A nanobody against an Alteromonadales phosphatase

The target was a phosphatase from Alteromonadales, possibly a single domain of it, with the sequence: MVKYLLHLFALTGLYLASVNLVTADETESYSRLSGLENFQVNNESMMSSGQPNQQQFEALQAIGVTKVIDLIPSDRSEESALMAKLGLTYHNIPVVWENPRVEDFEHYVTLMQLSDGNDGITLTHCKLNWRGAAFTYLYRVTQLNESEAIAKKDLLAIWQPDEIWQKFIDDVKAKY

The starting nanobody, numbered sequentially rather than by an antibody scheme, was: EVQLVESGGGLVQAGGSLRLSCVASGINVELHNLAWYRQPPGNERDWVATIVFEFTPEADSVKGRFTVSRDNAKNTLYLQMNSLEPEDTATYYCWDRRSKIWGQGTLVTVSS

This is the structural model for those sequences.
């Protein structure tokens, strides 16, 4: 602990400020991520979770998230304002729990592909990562050509889709 | 200045094992999103595995055979490669997402 502080002091003032911010923010950010509901690192460019608070969004940003797709219905203006403050790209697809639609997934595909060639990570979130687990699974198998076995393992670690959500999954897969 | 230096590549027979190392300077491996990529001869660079905190997602092609890990005290990232196949022949690179710096690579050749 003391040794990393001494290394920080050996650098220029601007560098010291940057290193201190990064080190302190990343340590605090990792600690805050341990409380994030159903958080997953799905692959090199995708993460998913339940609903982050502000500190958790800052932690996610520190580990590479640049874009957030929020699947919660209702008024999301507070989160939208927070994303603008943090400089995160933000989109909302209001996915109604009792009626997920293939068109919701089509919209998701469009938004995922707007990130064209960036090295950034997209976070998909809802309240508990139940919607998010289904959407990330479907994107991975239908758009990224990942194996069913790998992608489905992540989904089933969160939940087993019920009748409605299994039908939604089947309908999406039939289209793609 | 961020530097990543891979080592441990070489010639190995199919079914064999090899451990690659990536020694980092200018970053703290514990606090970064780090990855291994590989470039087979005449092909594009492909993602192999990532380590960020306790999460270590892997590409389908290496699942169950390769393990990514790190030693925070040595500021070093590892790739343990088991059950090697000729298709694993490639130059292997480590990469830091935050700085976007690549290592210079280490060649692994798997003979049949």
């Amino acid at each position: 602990m003391v040794k990393y502080l001494l290394h920080l002091f050996a650098l220029t003032g601007l560098y010291l400020a940057s290193v201190n911010l990064v080190t302190a923010d990343e340590t605090e950010s990792y600690s805050r991520l341990s409380g994030l509901e159903n958080f997953q690192v799905n692959n090199e460019s995708m993460m998913s979770s339940g609903q982050p608070n502000q500190q958790q969004f800052e932690a996610l940003q520190a580990i590479g998230v640049t874009k957030v797709i929020d699947l919660i219905p209702s008024d999301r203006s507070e989160e939208s304002a927070l994303m603008a403050k943090l400089g995160l790209t933000y989109h909302n697809i209001p996915v109604v729990w009792e009626n997920p639609r293939v068109e919701d997934f089509e919209h998701y595909v469009t938004l995922m592909q707007l990130s064209d060639g960036n090295d950034g990570i997209t976070l998909t979130h809802c309240k508990l990562n139940w919607r998010g687990a289904a959407f990330t699974y479907l994107y991975r198998v239908t758009q990224l050509n990942e194996s069913e076995a790998i992608a489905k393992k992540d989904l089933l670690a969160i939940w087993q889709p019920d009748e409605i959500w299994q039908k939604f999954i089947d309908d999406v897969k039939a289209k793609y | 200045e961020v530097q990543l230096v891979e080592s441990g590549g070489g010639l190995v027979q199919a079914g064999g094992s090899l451990r690659l190392s990536c020694v980092a300077s200018g970053i703290n491996v514990e606090l970064h999103n780090l990855a291994w990529y590989r470039q087979p001869p005449g092909n594009e660079r492909d993602w192999v595995a990532t380590i960020v905190f306790e999460f270590t997602p892997e590409a389908d092609s290496v699942k169950g055979r390769f393990t990514v890990s790190r030693d925070n005290a040595k500021n070093t990232l590892y790739l343990q490669m088991n059950s090697l196949e000729p298709e694993d022949t490639a130059t292997y690179y480590c990469w830091d997402r935050r700085s976007k710096i690549w290592g210079q690579g280490t060649l692994v050749t798997v003979s049949s």

All structures and effects described here were predicted by a structural model and have not been verified by experiment.

1. The first candidate changed Val52 to Leu and Pro57 to Leu in the binder's CDR2, and Arg97 to Leu in CDR3. In the starting design, which served as the template, Val52 rested on target Val41, and Pro57 on target Val41 and Asn43. Arg97 hydrogen-bonded to the backbone of target Glu44 and Asp119 and lay against target Ile121. The model predicted severely impaired binding and found no reliable pose. Leucine could not have supplied the arginine's hydrogen bonds, but any of the three mutations may have contributed.

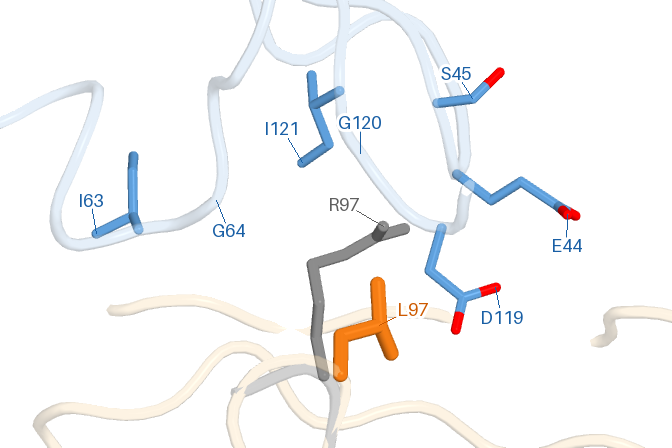
Arg97 to Leu, overlaid on the template's pose near target Glu44, Asp119 and Ile121, with the old side chain gray, the new one orange and target residues blue. Dashes in these pictures mark polar contacts in a single prediction; some don't hold up in repeat predictions, and the text doesn't count them.

2. This candidate combined Glu54 to Gln, Pro57 to Ile and Arg98 to Trp. Glu54 in CDR2 only grazed target Tyr30, while Pro57 sat on target Val41 and Asn43. Arg98 in CDR3 packed against target Glu26, formed a salt bridge with it and hydrogen-bonded to the backbone of target Ala62. In this variant, the predicted interaction was greatly weakened, and the binder could not be placed with confidence. Losing the proline's rigidity and adding a bulky indole were both plausible causes.

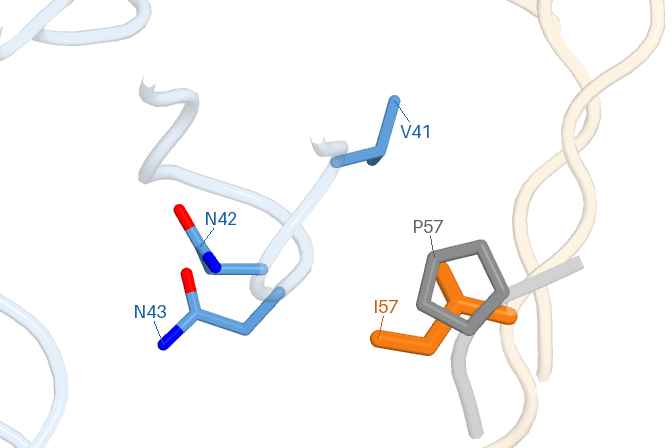
Pro57 to Ile, beside target Val41, Asn42 and Asn43.

3. Arg98 to Tyr alone replaced the binder's link to target Glu26 and Ala62. Once it was introduced, the modelled interaction persisted essentially unaltered, and the template was retained. The tyrosine merely brushed Ala62, making neither the salt bridge nor the hydrogen bond. The arginine's contacts therefore seemed to bring little net benefit, however favorable they looked.

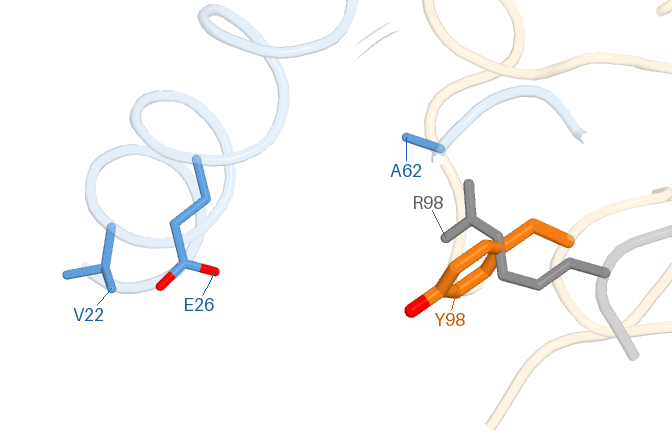
Arg98 to Tyr, near target Val22, Glu26 and Ala62.

4. Asn33 to Leu altered a CDR1 residue that hydrogen-bonded to the backbone of target Ile63. Model output indicated a large loss of binding, with no dependable pose. Leucine resembles asparagine in size and branching but has no polar side-chain atoms. The mutation probably left a target backbone group covered and without a partner.

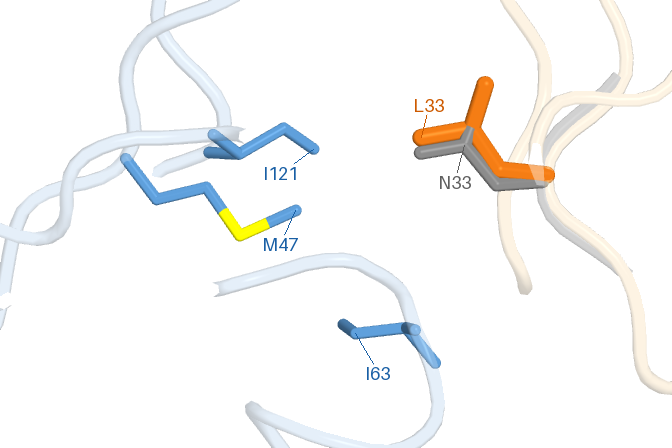
Asn33 to Leu, overlaid on the template's pose near target Met47, Ile63 and Ile121.

5. Arg97 to Val shortened the binder side chain that reached target Ile121 and the backbone of target Glu44 and Asp119. In this variant, the computed interaction was much weaker, and no convincing complex emerged. Arginine offers a long aliphatic stem for packing and a tip that can donate hydrogen bonds to backbone carbonyls. Valine has neither the reach nor the donors, which likely explained the loss.

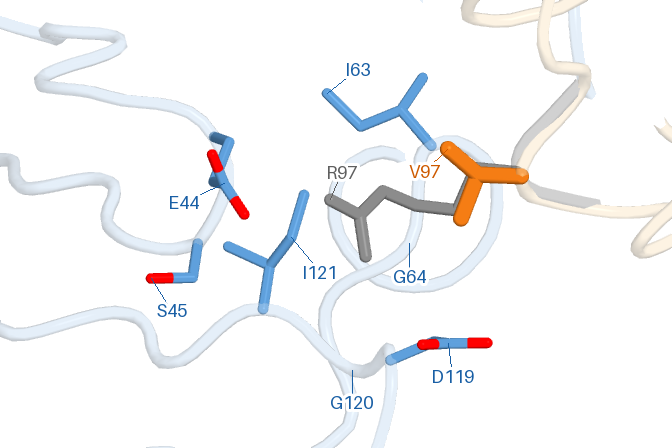
Arg97 to Val, overlaid on the template's pose near target Glu44, Asp119 and Ile121.

6. Three CDR2 mutations came together: Val52 to Ala, Phe53 to Leu and Pro57 to Thr. Val52 and Pro57 shared target Val41, with the proline also touching target Asn43, and Phe53 lay against target Tyr30, Leu33 and Ile63. Once these were introduced, the predicted interaction weakened sharply and the pose became uncertain. Two smaller side chains and a more flexible backbone may have loosened the loop's fit on this largely nonpolar surface, though their effects could not be separated.

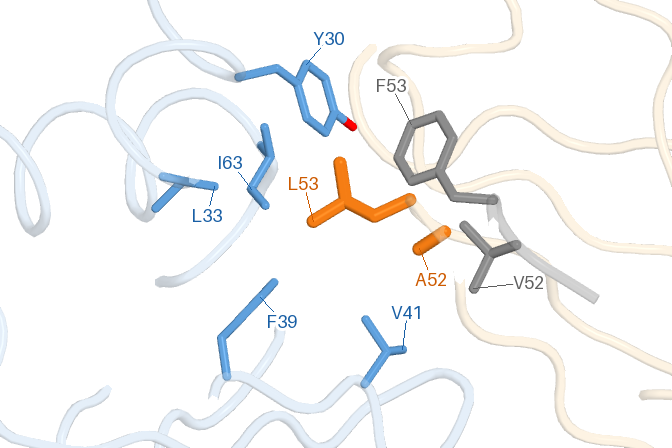
Phe53 to Leu and Val52 to Ala, near target Tyr30, Leu33, Val41 and Ile63.

7. This candidate carried Val52 to Leu, Glu54 to Lys and Arg97 to Gln. The old residues, respectively, rested on target Val41, skimmed target Tyr30 and bound the backbone of target Glu44 and Asp119. The model returned greatly impaired binding and no trustworthy pose. Glutamine can donate hydrogen bonds, but it is uncharged and may have been too short to stand in for arginine. The added bulk at 52 or the charge reversal at 54 could also have mattered.

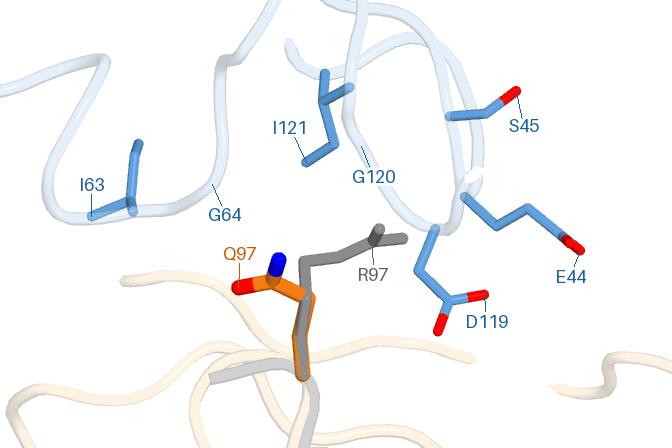
Arg97 to Gln, overlaid on the template's pose near target Glu44, Asp119 and Ile121.

8. Arg98 to Gln put a neutral amide in place of the binder residue that paired with target Glu26 and bonded to the backbone of target Ala62. In this variant, the predicted interaction was greatly strengthened, and the candidate became the template. Gln98 gave up Glu26 but kept the hydrogen bond to Ala62, which tyrosine had lacked. A shorter side chain may have made that bond at less cost in flexibility and desolvation, although the contacts alone did not explain so large a gain.

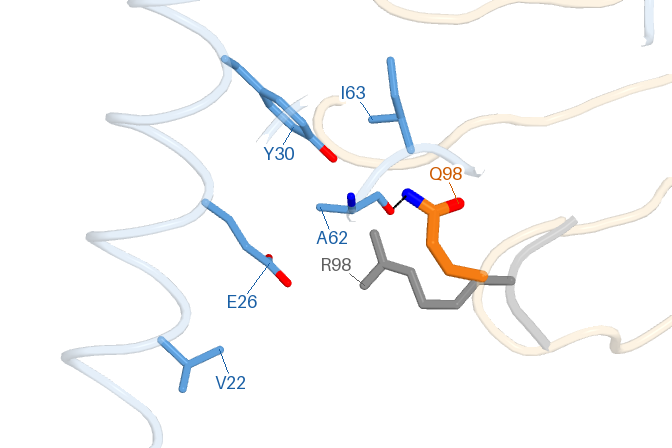
Arg98 to Gln, near target Glu26, Ala62 and Ile63.

9. Phe55 to Leu changed a CDR2 residue that lay on target Phe39 and Val41. Once it was introduced, the modelled interaction became far weaker than the template's, and the binder had no well-defined placement. Since leucine is also hydrophobic, nonpolar character was apparently not enough. The broad, flat ring probably covered this patch in a way that a smaller, branched side chain could not.

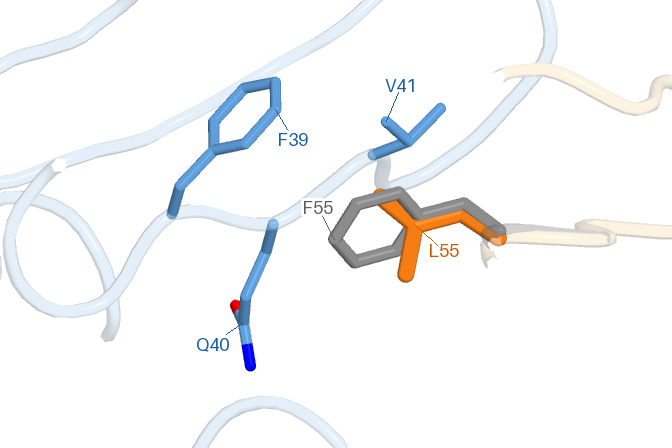
Phe55 to Leu, overlaid on the template's pose beside target Phe39, Gln40 and Val41.

10. Each CDR received a mutation: Leu31 to Glu, Phe53 to Met and Lys100 to Glu. In the template, Leu31 touched target Glu26 and Tyr30, Phe53 touched target Tyr30, Leu33 and Ile63, and Lys100 formed a salt bridge with target Asp119. Model output showed improved binding, and all three were carried forward. Glu31 packed on target Thr27 and made a backbone hydrogen bond with Tyr30. Met53 kept Tyr30 and Leu33 but traded Ile63 for target Phe39, while binder Phe55 gained contact with target Gln40. Glu100 had no lasting partner. The flexible methionine may have let CDR2 settle more closely, but no mutation could be credited individually.

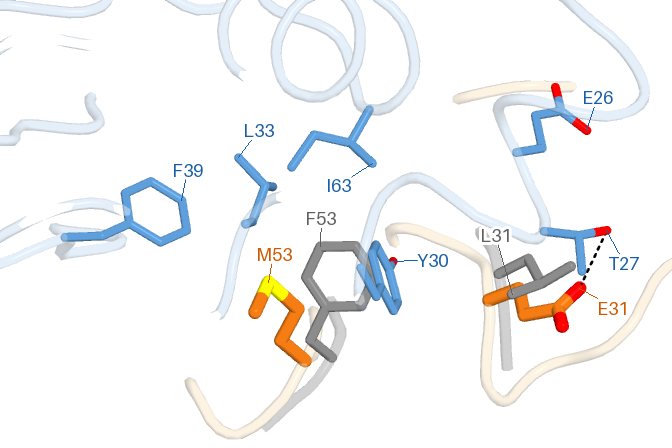
Phe53 to Met and Leu31 to Glu, near target Glu26, Thr27, Tyr30, Leu33 and Phe39.

11. This candidate joined Glu30 to Asp and Glu31 to Asp in CDR1 with Val52 to Met. Binder Glu30 scarcely reached target Tyr30, Glu31 engaged target Thr27 and Tyr30, and Val52 sat on target Val41. In this variant, the computed interaction was severely weakened, leaving no credible pose. Aspartate preserves charge but offers less carbon for packing, and methionine may have crowded the valine's site. Which of these mattered remained unresolved.

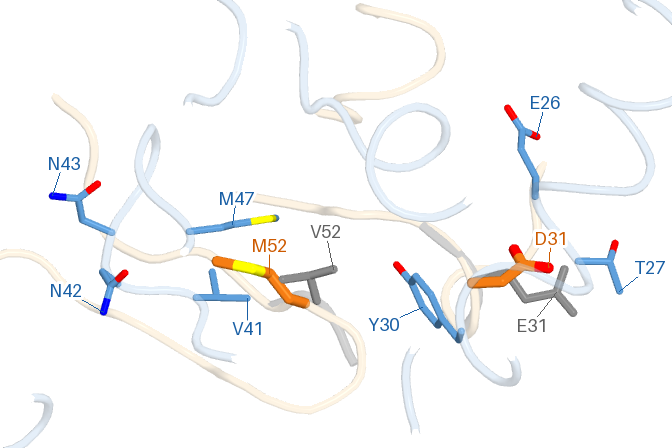
Val52 to Met and Glu31 to Asp, overlaid on the template's pose near target Thr27, Tyr30 and Val41.

12. Glu30 to Arg, Glu31 to Leu and Met53 to Leu altered binder residues around target Tyr30. Glu30 lay at its fringe, Glu31 bonded with it and touched target Thr27, and Met53 spanned it along with target Leu33 and Phe39. Once these were introduced, the predicted interaction weakened greatly. Arg30 remained peripheral, Leu31 only brushed target Glu26 and Thr27, and Leu53 no longer reached Phe39. Binder Val52 gained contact with target Ile63, and Gln98 showed a hydrogen bond to the backbone of target Ala62, evidently without compensating. Thinner packing at 31 and 53 was a possible cause, as was the charge reversal.

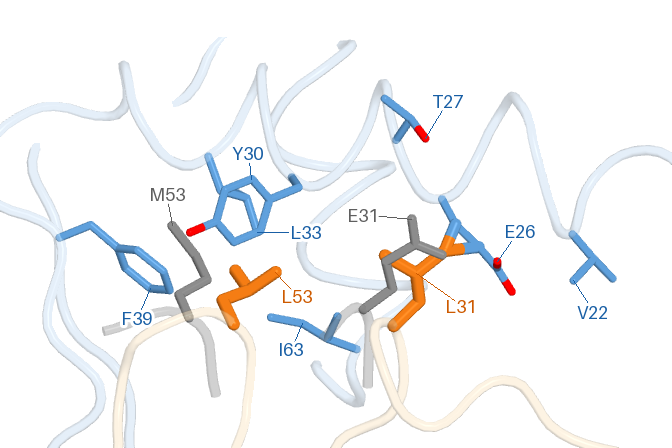
Met53 to Leu and Glu31 to Leu, near target Glu26, Thr27, Tyr30, Leu33 and Phe39.

13. Glu31 to Phe alone replaced the CDR1 residue that touched target Thr27 and made a backbone hydrogen bond with target Tyr30. The model predicted improved binding, and this candidate became the template. Phe31 lay across target Glu26, Thr27 and Tyr30, which span about one helical turn. The ring probably helped by covering more of that helix face, and it also removed a negative charge from the neighborhood of Glu26.

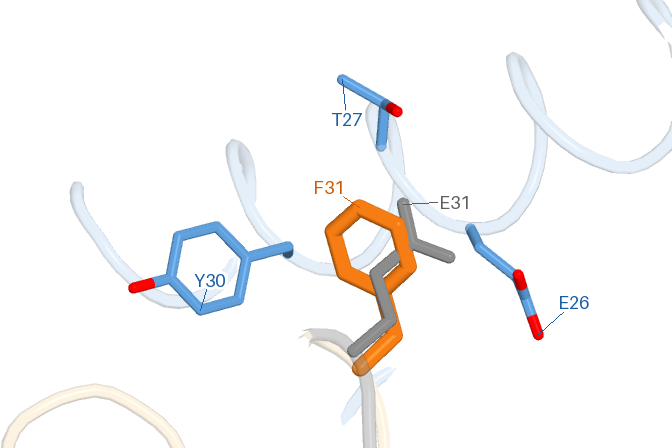
Glu31 to Phe, beside target Glu26, Thr27 and Tyr30.

14. Gln98 to Leu removed the binder amide that hydrogen-bonded to the backbone of target Ala62, from a side chain that by then also rested on target Ile63. In this variant, the modelled interaction was weakened, and glutamine was kept. Leu98 packed on both residues but could not make the bond. Elsewhere, binder Val52 gained target Ile63, while Asp60 lost target Ile150 and Arg97 lost target Gly64. Nonpolar contact seemed an incomplete substitute for the hydrogen bond.

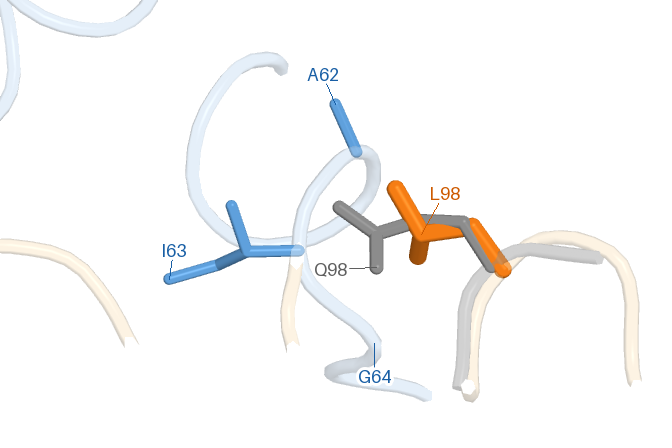
Gln98 to Leu, beside target Ala62, Ile63 and Gly64.

15. Gln98 to Phe placed a ring at the same CDR3 site, where glutamine met target Ala62 and Ile63. Once it was introduced, the predicted interaction fell far below the template's. Phe98 made only glancing contact with Ala62, much as tyrosine had. It retained neither the hydrogen bond nor the packing that leucine had managed, suggesting that an aromatic ring could not settle here.

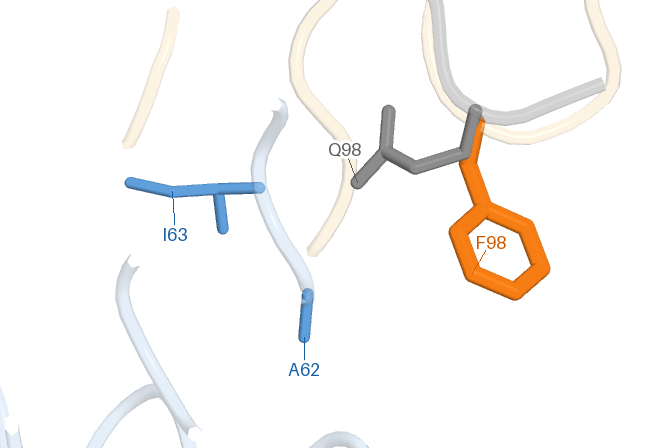
Gln98 to Phe, beside target Ala62 and Ile63.

16. This candidate combined Phe31 to Trp, Val52 to Ala and Phe55 to Pro. Phe31 covered target Glu26, Thr27 and Tyr30, Val52 touched target Val41, and Phe55 lay along target Phe39, Gln40 and Val41. Model output pointed to severely impaired binding, without a reliable pose. Removing the ring at 55 may have sufficed, given the earlier result with leucine, and proline could also have distorted the loop. Little could be concluded about tryptophan at 31.

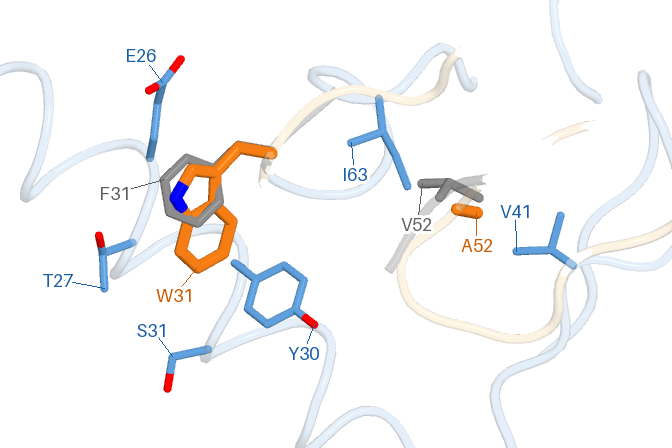
Phe31 to Trp and Val52 to Ala, overlaid on the template's pose near target Glu26, Thr27, Tyr30 and Val41.

17. Phe31 to Tyr added a hydroxyl to the binder ring lying on target Glu26, Thr27 and Tyr30. In this variant, the predicted interaction was preserved at about the same level, and the template was retained. Tyr31 packed on the same residues. The ring apparently did the work, with the hydroxyl tolerated but adding nothing evident.

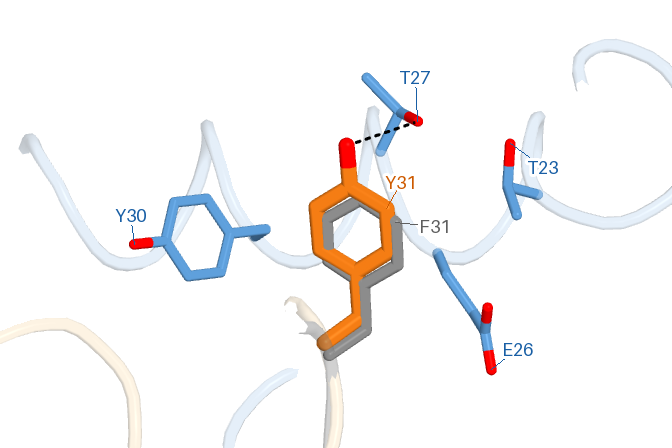
Phe31 to Tyr, near target Thr23, Glu26, Thr27 and Tyr30.

The best design was candidate 13, which differed from the start by Leu31 to Phe, Phe53 to Met, Arg98 to Gln and Lys100 to Glu. It had a confidently modelled interface and was predicted to bind far better than the starting nanobody. Its sequence was: EVQLVESGGGLVQAGGSLRLSCVASGINVEFHNLAWYRQPPGNERDWVATIVMEFTPEADSVKGRFTVSRDNAKNTLYLQMNSLEPEDTATYYCWDRQSEIWGQGTLVTVSS

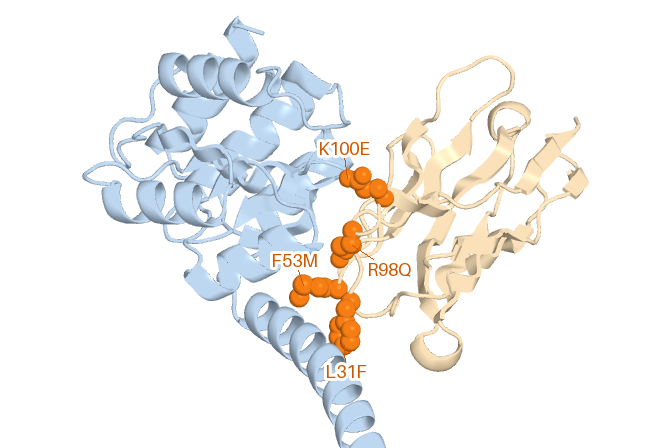
The final complex, with the target pale blue, the binder pale orange and the side chains that differ from the start shown as orange spheres.

The predictions favored a binder that combined well-fitted nonpolar packing with hydrogen bonds to the target's backbone. The packing came from Phe or Tyr at binder position 31, on the helix bearing target Glu26, Thr27 and Tyr30, and from Phe55, along target Phe39 to Val41. Met53 bridged these regions, while Val52 and Pro57 sat on target Val41. These three were only changed alongside other residues, so their requirements were less certain, although every candidate that altered 52 or 57 fared far worse. Framework residues Trp47, Asp60 and Lys63 extended the interface to target Asn43, Glu44, Ser147 and Ile150, but were never varied.

For the backbone bonds, the model favored Asn33 at target Ile63, the long Arg97 at target Glu44 and Asp119, and the neutral Gln98 at target Ala62. It argued against hydrophobic replacements at these positions and against trading the ring of Phe55 for leucine. Salt bridges were a poor guide to predicted binding, since the best design had given up those to both target Glu26 and Asp119.